Researcher: The target is a HEPN domain-containing protein from the DPANN group: MNTELMNWEQCKEEFIREVHVDYDKVRSILKMCAVRLRVLEQIQLDDETASIIAEDYYEIVKEYLTALMLTNGLKSSNHECLVSFFNQKYSDKDYEVKLLYELKKVRNRISYEGFFVDKSYVQRNKLEWQHIIELLDKEIKEKLKSN

The starting design is an antibody Fv: VH: QVQLQESGPGLVKPSETLSLTCTVSGGSISTSGLYWGWIRQPPGKGLEWIGSIDSSGSTNYNPSLKSRVTISVDTSKNQFSLKMNSMTAADTAVYYCARARHYRDEDGLVSKSLVFDYWGQGTLVTVSS VL: QSALTQPPSVSGAPGQRVAISCTGSSAVLPGKGNLHWYQQLPRTAPKLLIYGTSKRRSGVPDRFSGSQSGTSASLVITGLQPEDEADYFCQSWDKNLNSQVFGTGTKVTVL

Backbone model:
Amino acid sequence: MNTELMNWEQCKEEFIREVHVDYDKVRSILKMCAVRLRVLEQIQLDDETASIIAEDYYEIVKEYLTALMLTNGLKSSNHECLVSFFNQKYSDKDYEVKLLYELKKVRNRISYEGFFVDKSYVQRNKLEWQHIIELLDKEIKEKLKSN
Amino acid sequence: QVQLQESGPGLVKPSETLSLTCTVSGGSISTSGLYWGWIRQPPGKGLEWIGSIDSSGSTNYNPSLKSRVTISVDTSKNQFSLKMNSMTAADTAVYYCARARHYRDEDGLVSKSLVFDYWGQGTLVTVSS
Amino acid sequence: QSALTQPPSVSGAPGQRVAISCTGSSAVLPGKGNLHWYQQLPRTAPKLLIYGTSKRRSGVPDRFSGSQSGTSASLVITGLQPEDEADYFCQSWDKNLNSQVFGTGTKVTVL
């Protein structure tokens, strides 16, 4: 897998800080993500809504990654470092790291680079984005059970 | 092969409405993913996009012209048309119709800029008394 | 005026290299892939030359190449030929106007 991720050591030096673990805040983030996901899944997918849907999946994934990092007493000022954190934490999830990186890249291209996605793009990728959300939700909930 | 041909009057009086038609042959105007546009060029000057219409009838216009421009499609005749109100001498130009599509990159993302891949020959419209 | 600026003219002798710049703000030259180039021979309609910043239309000689770095794009013609004498226009999408925009145009003269 070819990733252009900032390595975790650089992230720690430049963008990561230690914070007190607030498990109630983590639970609040998960509750809001579940609501956002339910609303998102009610939007009819077509060529007009496809880019909004892709961006919204990214925002939900970003919030899940933020919550995961918070359960480890860390906070990031940089979105790429959220992916780098996941990469260093899960040595057997190279496929999921690639999906996370590509979703971040797609959001940047839609938001800043004059691009959009169509219905078929979302159809091809939606299940993989849902897989990532389910994985992150499971991992965070396991941390919450222990605390 | 797709061909486009403009037709309409070559002379329009000031304050009147220009009406041009583009006839499409060798392809269907109803094809999904295609756009049909009008571009003009004053003599000796550059190109100015007027607007475009897609197969669903959705239009997008140059904001500087939007208040006086209408683009429409007639699928039964395989044609699309331009109407431009309140013509003045500044509107004297060669008017081109063109087919367009979006560029799709290797990652499957679609650029918002249109690629105008087939052009008509153009028709000179002079605005004069 | 136009959000995409080109030099009014460039010239070169046969066989030489000429470059045509196309510059604008990030609103009209965001990421690569949004810029296209058209060649307009005298008294003819424009025709597509380069699309997606650097992709040549079928039938366009490989002496034509396009590139972009930041908010500056370039069309390069190597091995300049007499038939390359034409007007060249870049074109993109303007994010602020939600509008297709053509550059100011460049006349290439072959000496």

How does it sit?

Modeller: The structures and every shift in binding here are computed, not measured. Numbering runs sequentially along each chain, and residues without VH or VL belong to the target.

CDR-H3 lies along the target loop from E113 to D118. VH V110 and VH K112 make backbone hydrogen bonds with F116 and G114, while VH L109 packs against the loop and neighbouring helices. Salt bridges join VH R104 to D118, VH D105 to R109, and VH D107 to K105 and R109. The light chain meets E113, G114 and F115.

Researcher: Take that as the template, meaning the best design so far. VH R104 pairs with D118, and VL N34 bonds to the E113 backbone and touches F115. Which way would binding move with VH R104T + VL N34D?

Modeller: Sharply downward, most likely, with no reliable pose predicted. Threonine cannot make the salt bridge, and aspartate brings negative charge near E113 while giving up a hydrogen-bond donor. Either could be responsible.

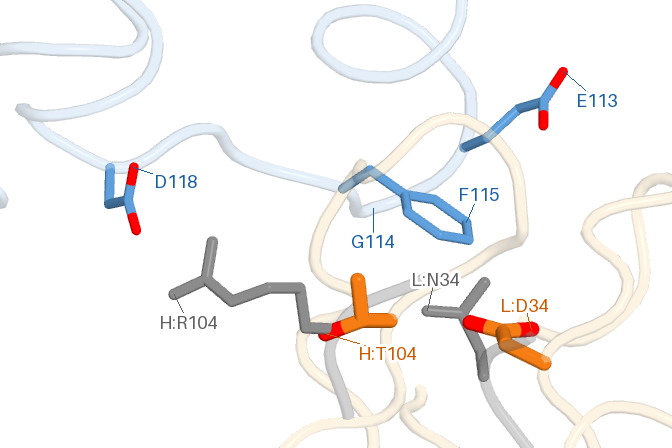
VH R104T + VL N34D near target E113, F115 and D118, with old side chains gray, new ones orange and target residues blue. Here and below, any dashes link polar atoms that lie close in one sampled model; the text goes by what most predictions agree on, which may be fewer bonds.

Researcher: VL G31 only grazes E113. Does VL G31R make the binder less effective?

Modeller: Yes, far less effective in the prediction, and the pose becomes uncertain. Arginine might seem a natural partner for E113, but this turn may need glycine's small size or backbone freedom.

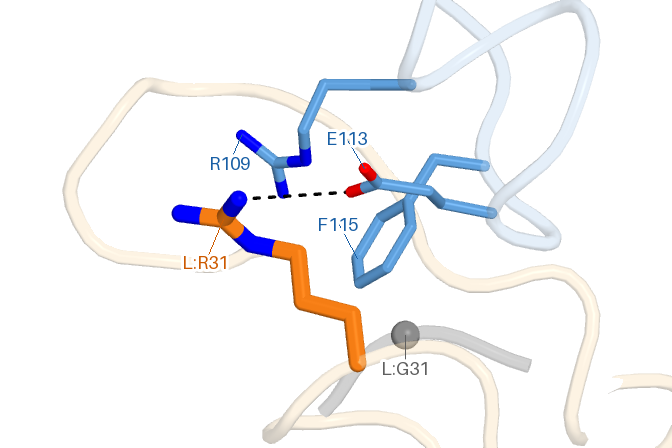
VL G31R near target R109, E113 and F115.

Researcher: VH V110 packs against F116 and bonds to its backbone. Is the interaction likely to be reinforced by VH V110I?

Modeller: Yes, likely reinforced. Isoleucine keeps both contacts and also reaches D118. Its extra carbon probably fills a little space while preserving the branched shape that suits an extended backbone. This candidate becomes the template.

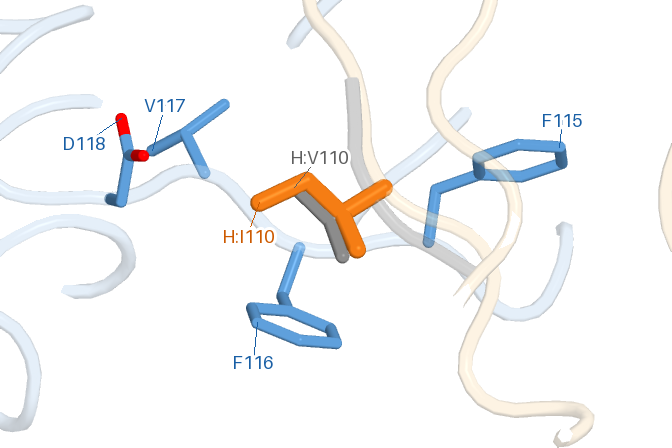
VH V110I beside target F115, F116, V117 and D118.

Researcher: VL K32 brushes R109 and F115. Where would VL K32R take binding?

Modeller: Probably nowhere; it stays about flat. Arginine is just as peripheral, so exchanging positive side chains seems to matter little. The template keeps lysine.

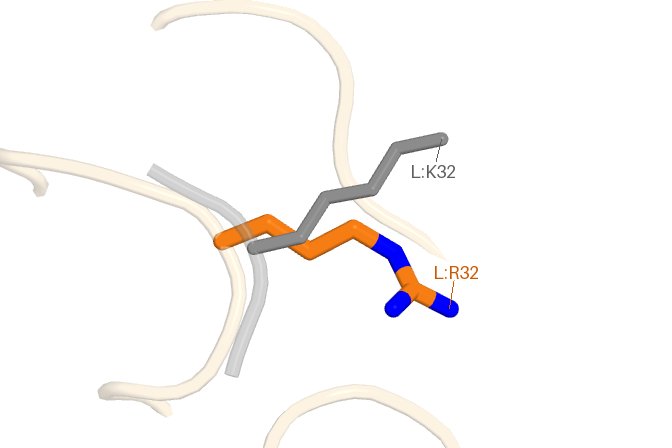
VL K32R, with no target residue close enough to be drawn.

Researcher: VH D105 forms a salt bridge with R109. Does VH D105Q weaken the binder?

Modeller: Yes, it is predicted to be much weaker. Glutamine hydrogen-bonds to R109 and touches F115, but the charge pairing goes, and VH L109 loses contact with Y121. In this template, the new contacts apparently cannot compensate.

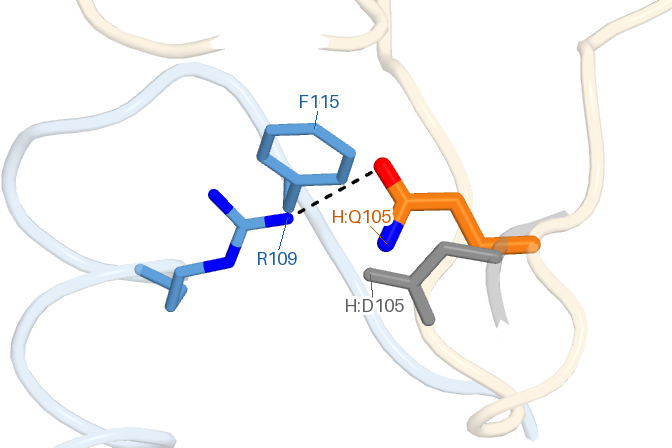
VH D105Q beside target R109 and F115.

Researcher: VH K112 bonds to the G114 backbone and packs against G114 and F116. Would VH K112R strengthen the interaction?

Modeller: No, it is likely left much as it is. Arginine makes the same contacts, presumably because both residues offer a long aliphatic stem. Lysine stays.

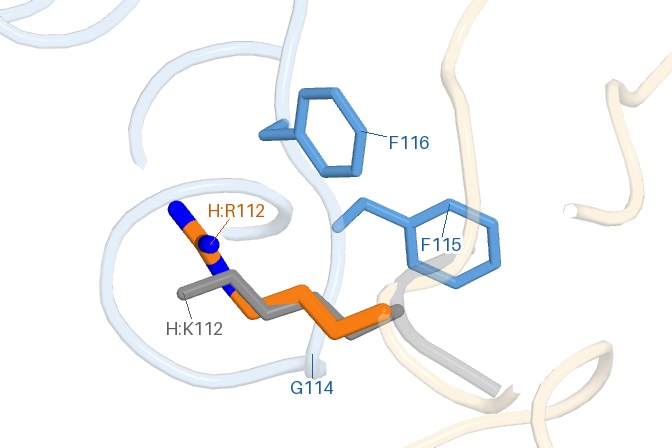
VH K112R beside target G114, F115 and F116.

Researcher: VH H102 rests against F116. Which direction does binding go with VH H102G?

Modeller: Downward, most likely. Glycine has no lasting contact with the target. Removing the ring probably uncovers part of F116 and may loosen CDR-H3, so histidine stays.

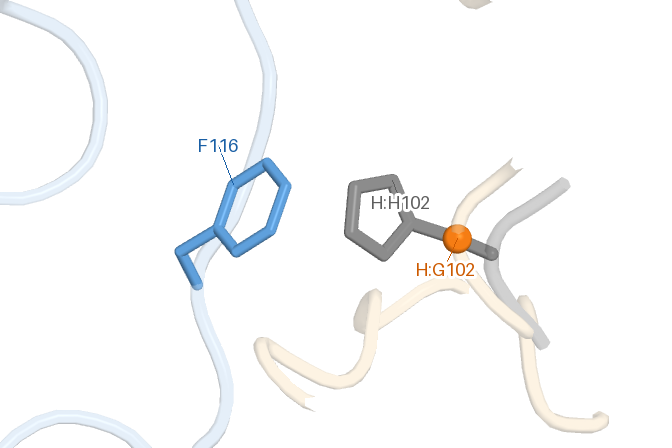
VH H102G beside target F116.

Researcher: Consider VH D105Q + VH L109F + VH K112R + VL W93L. VH D105 pairs with R109, and VH L109 touches V106, R109, F115, V117 and Y121. VH K112 lies against G114 and F116, and VL W93 against G114. Is this candidate less effective?

Modeller: No, it is predicted to be more effective, and it becomes the template. VH F109 keeps the leucine's contacts except Y121, VH Q105 and VH R112 both pack against F115, and VL L93 has no steady contact.

The light chain also adjusts. VL P30 touches G114, VL G31 bonds to the E113 backbone, and VL N34 trades its F115 contact for a bond to the G114 backbone. Better hydrophobic packing and a closer CDR-L1 may explain the gain, but no single replacement can be credited. VH D105Q was strongly unfavorable alone, so its surroundings seem to matter.

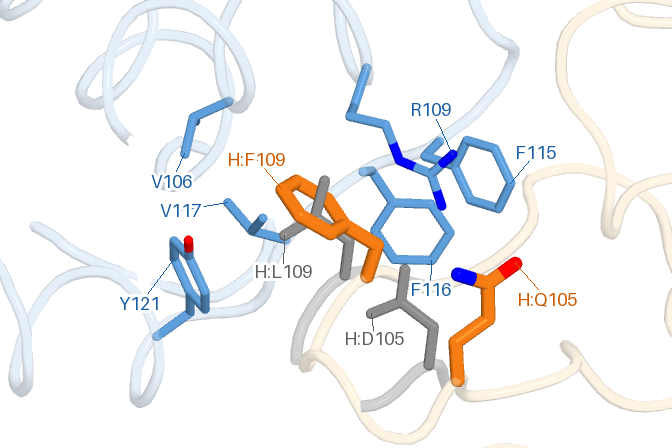
VH L109F and VH D105Q near target V106, R109, F115, V117 and Y121.

Researcher: VH R104 still pairs with D118, and VL N34 bonds to the backbones of E113 and G114. Is VH R104K + VL N34H likely to reinforce the interaction?

Modeller: Yes, reinforcement is expected, and both replacements enter the template. Lysine keeps the salt bridge. Histidine keeps the E113 bond and packs against G114 and F115, although VL P30 and VL G31 lose their recently gained contacts. A ring that both donates a hydrogen bond and packs plausibly suits this spot, but its share cannot be separated from the lysine's.

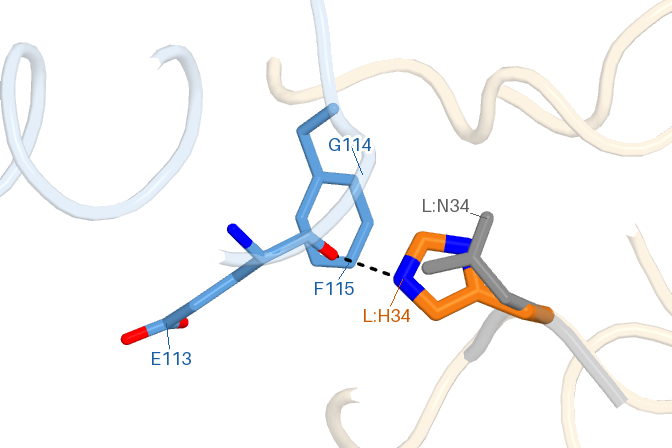
VL N34H beside target E113, G114 and F115.

Researcher: VH Q105 touches F115, VH R112 lies along G114 to F116, VL P30 meets E113, and VL K95 meets Y112. How would binding move with VH Q105W + VH R112S + VL P30W + VL K95F?

Modeller: Most likely down. VH W105 still touches F115. VH S112 adds a hydrogen bond to G114 but loses the packing along the loop. VL W30 makes no steady contact, and VL F95 leaves Y112 and only skims G114. VL L29 now touches G114, but the lost packing probably outweighs the gains. The template stands.

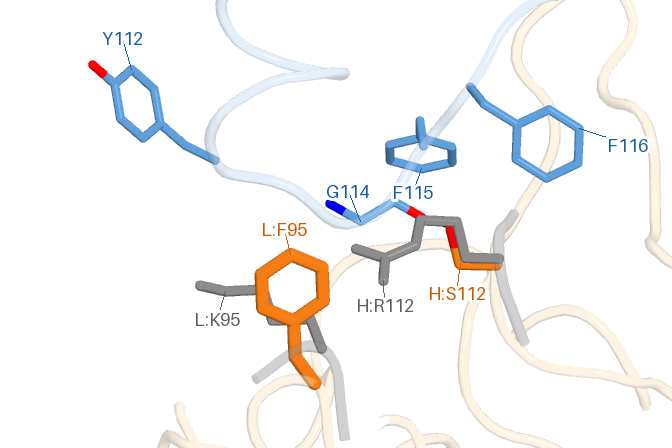
VH R112S and VL K95F near target Y112, G114, F115 and F116.

Researcher: VH K104 pairs with D118, VH I110 touches F116 and D118, VH R112 covers G114 to F116, and VL H34 bonds to E113. Does VH K104Y + VH I110V + VH R112W + VL H34L reduce effectiveness?

Modeller: Yes, greatly by prediction, and no dependable pose emerges. The candidate removes the charge facing D118 and the donor facing E113, undoes the favorable isoleucine and adds bulk beside the loop. Their separate costs are unknown.

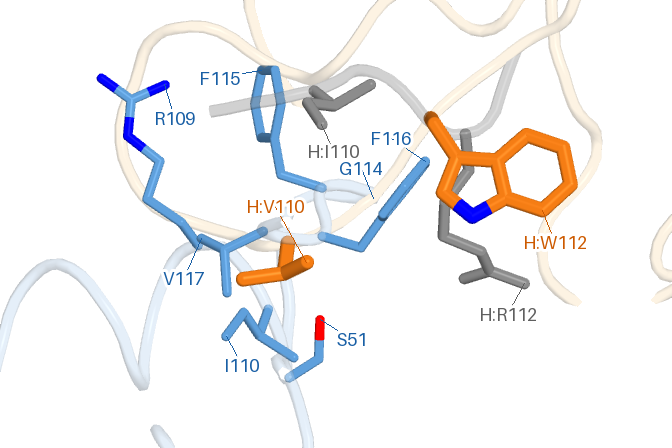
VH I110V and VH R112W, laid onto the template's pose, near target G114, F115, F116 and V117.

Researcher: VH D107 by now only grazes R109 and Y121, while VH I110 sits against F116 and D118. Would VH D107L + VH I110F reinforce the interaction?

Modeller: No, it is likely to be badly undermined. Leucine just brushes Y121 and R124, phenylalanine keeps the isoleucine's contacts, and VH F109 reaches Y121. However, VH K104 loses its salt bridge with D118. The larger ring may disturb that pair, though removing the aspartate could also contribute.

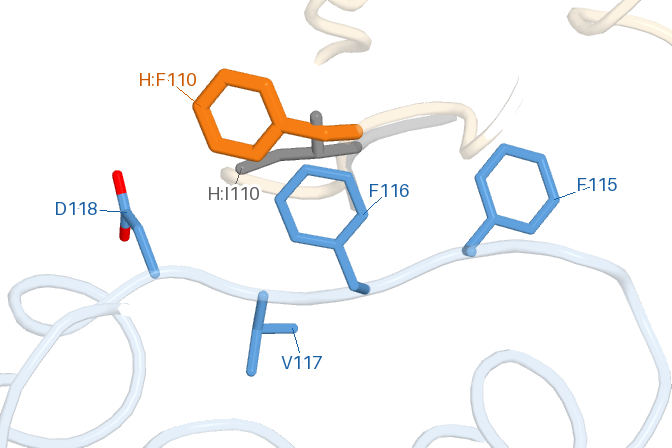
VH I110F beside target F115, F116, V117 and D118.

Researcher: VL L93 lies just within reach of G114. Which way would VL L93H shift binding?

Modeller: Downward, in all likelihood. Histidine makes no steady contact, while VL K95 gains a hydrogen bond to the backbone of target S111. These contacts do not explain the decline. Leucine stays.

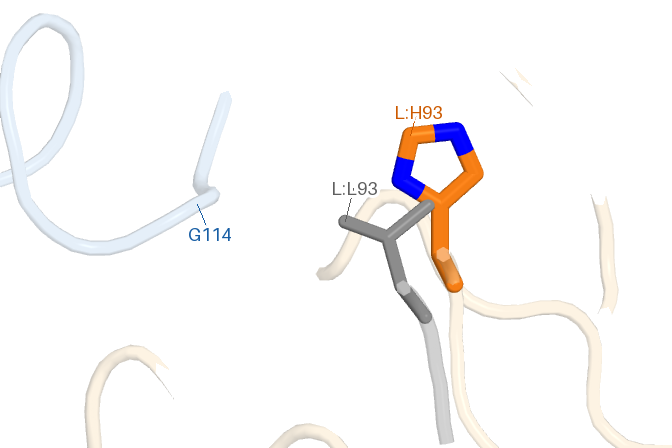
VL L93H near target G114.

Researcher: VH G108 lightly touches F116, V117 and Y121, and VH I110 packs against F116 and D118. Does VH G108F + VH I110Y leave the binder less effective?

Modeller: Yes, the predicted loss is large. Phenylalanine packs against V117 and Y121 and bonds to the D118 backbone, tyrosine keeps the isoleucine's contacts, and VH Q105 and VH E106 engage R109. Yet the salt bridge from VH K104 to D118 disappears again. Both candidates with an aromatic at VH 110 lose it, which suggests crowding, although each carries a second replacement.

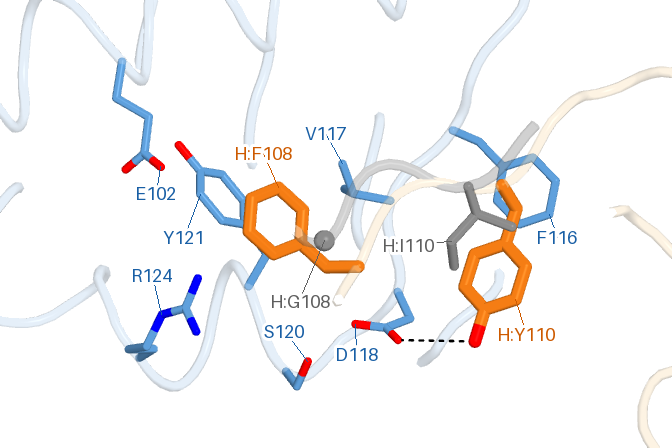
VH G108F + VH I110Y near target F116, V117, D118 and Y121.

Researcher: Which design is best overall?

Modeller: The one carrying VH R104K + VH D105Q + VH L109F + VH V110I + VH K112R + VL N34H + VL W93L. It is predicted to bind far better than the start, with a confidently modelled interface.

Its sequence is: VH: QVQLQESGPGLVKPSETLSLTCTVSGGSISTSGLYWGWIRQPPGKGLEWIGSIDSSGSTNYNPSLKSRVTISVDTSKNQFSLKMNSMTAADTAVYYCARARHYKQEDGFISRSLVFDYWGQGTLVTVSS VL: QSALTQPPSVSGAPGQRVAISCTGSSAVLPGKGHLHWYQQLPRTAPKLLIYGTSKRRSGVPDRFSGSQSGTSASLVITGLQPEDEADYFCQSLDKNLNSQVFGTGTKVTVL

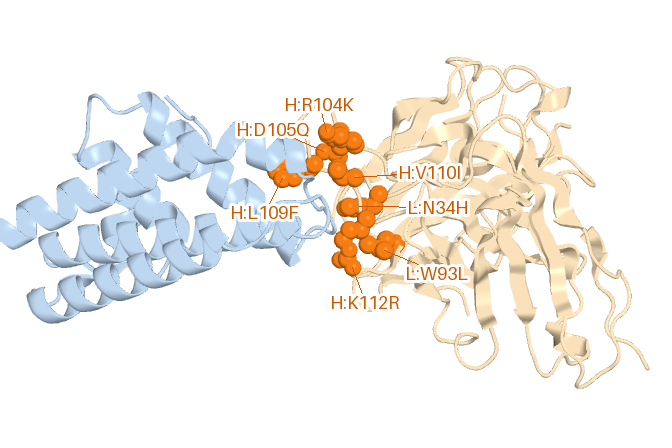
The whole final complex, with the target pale blue, the binder pale orange and side chains that differ from the start as orange spheres.

Researcher: What does this target want from a binder?

Modeller: The predictions favor backbone pairing from VH 110 and VH 112 to F116 and G114, surrounded by packing on F115 and F116. That means isoleucine at VH 110, a long lysine or arginine at VH 112, and a ring at VH 102. The best design also has a hydrophobic VH 109 against V106 and V117, a positive VH 104 facing D118, and a hydrogen-bond donor at VL 34 facing the E113 backbone.

They argue against arginine in place of VL G31, histidine at VL 93, removing the VH D105 charge on its own and, more tentatively, aromatics at VH 110. Added contacts do not rescue predicted binding in the candidates that lose the D118 salt bridge.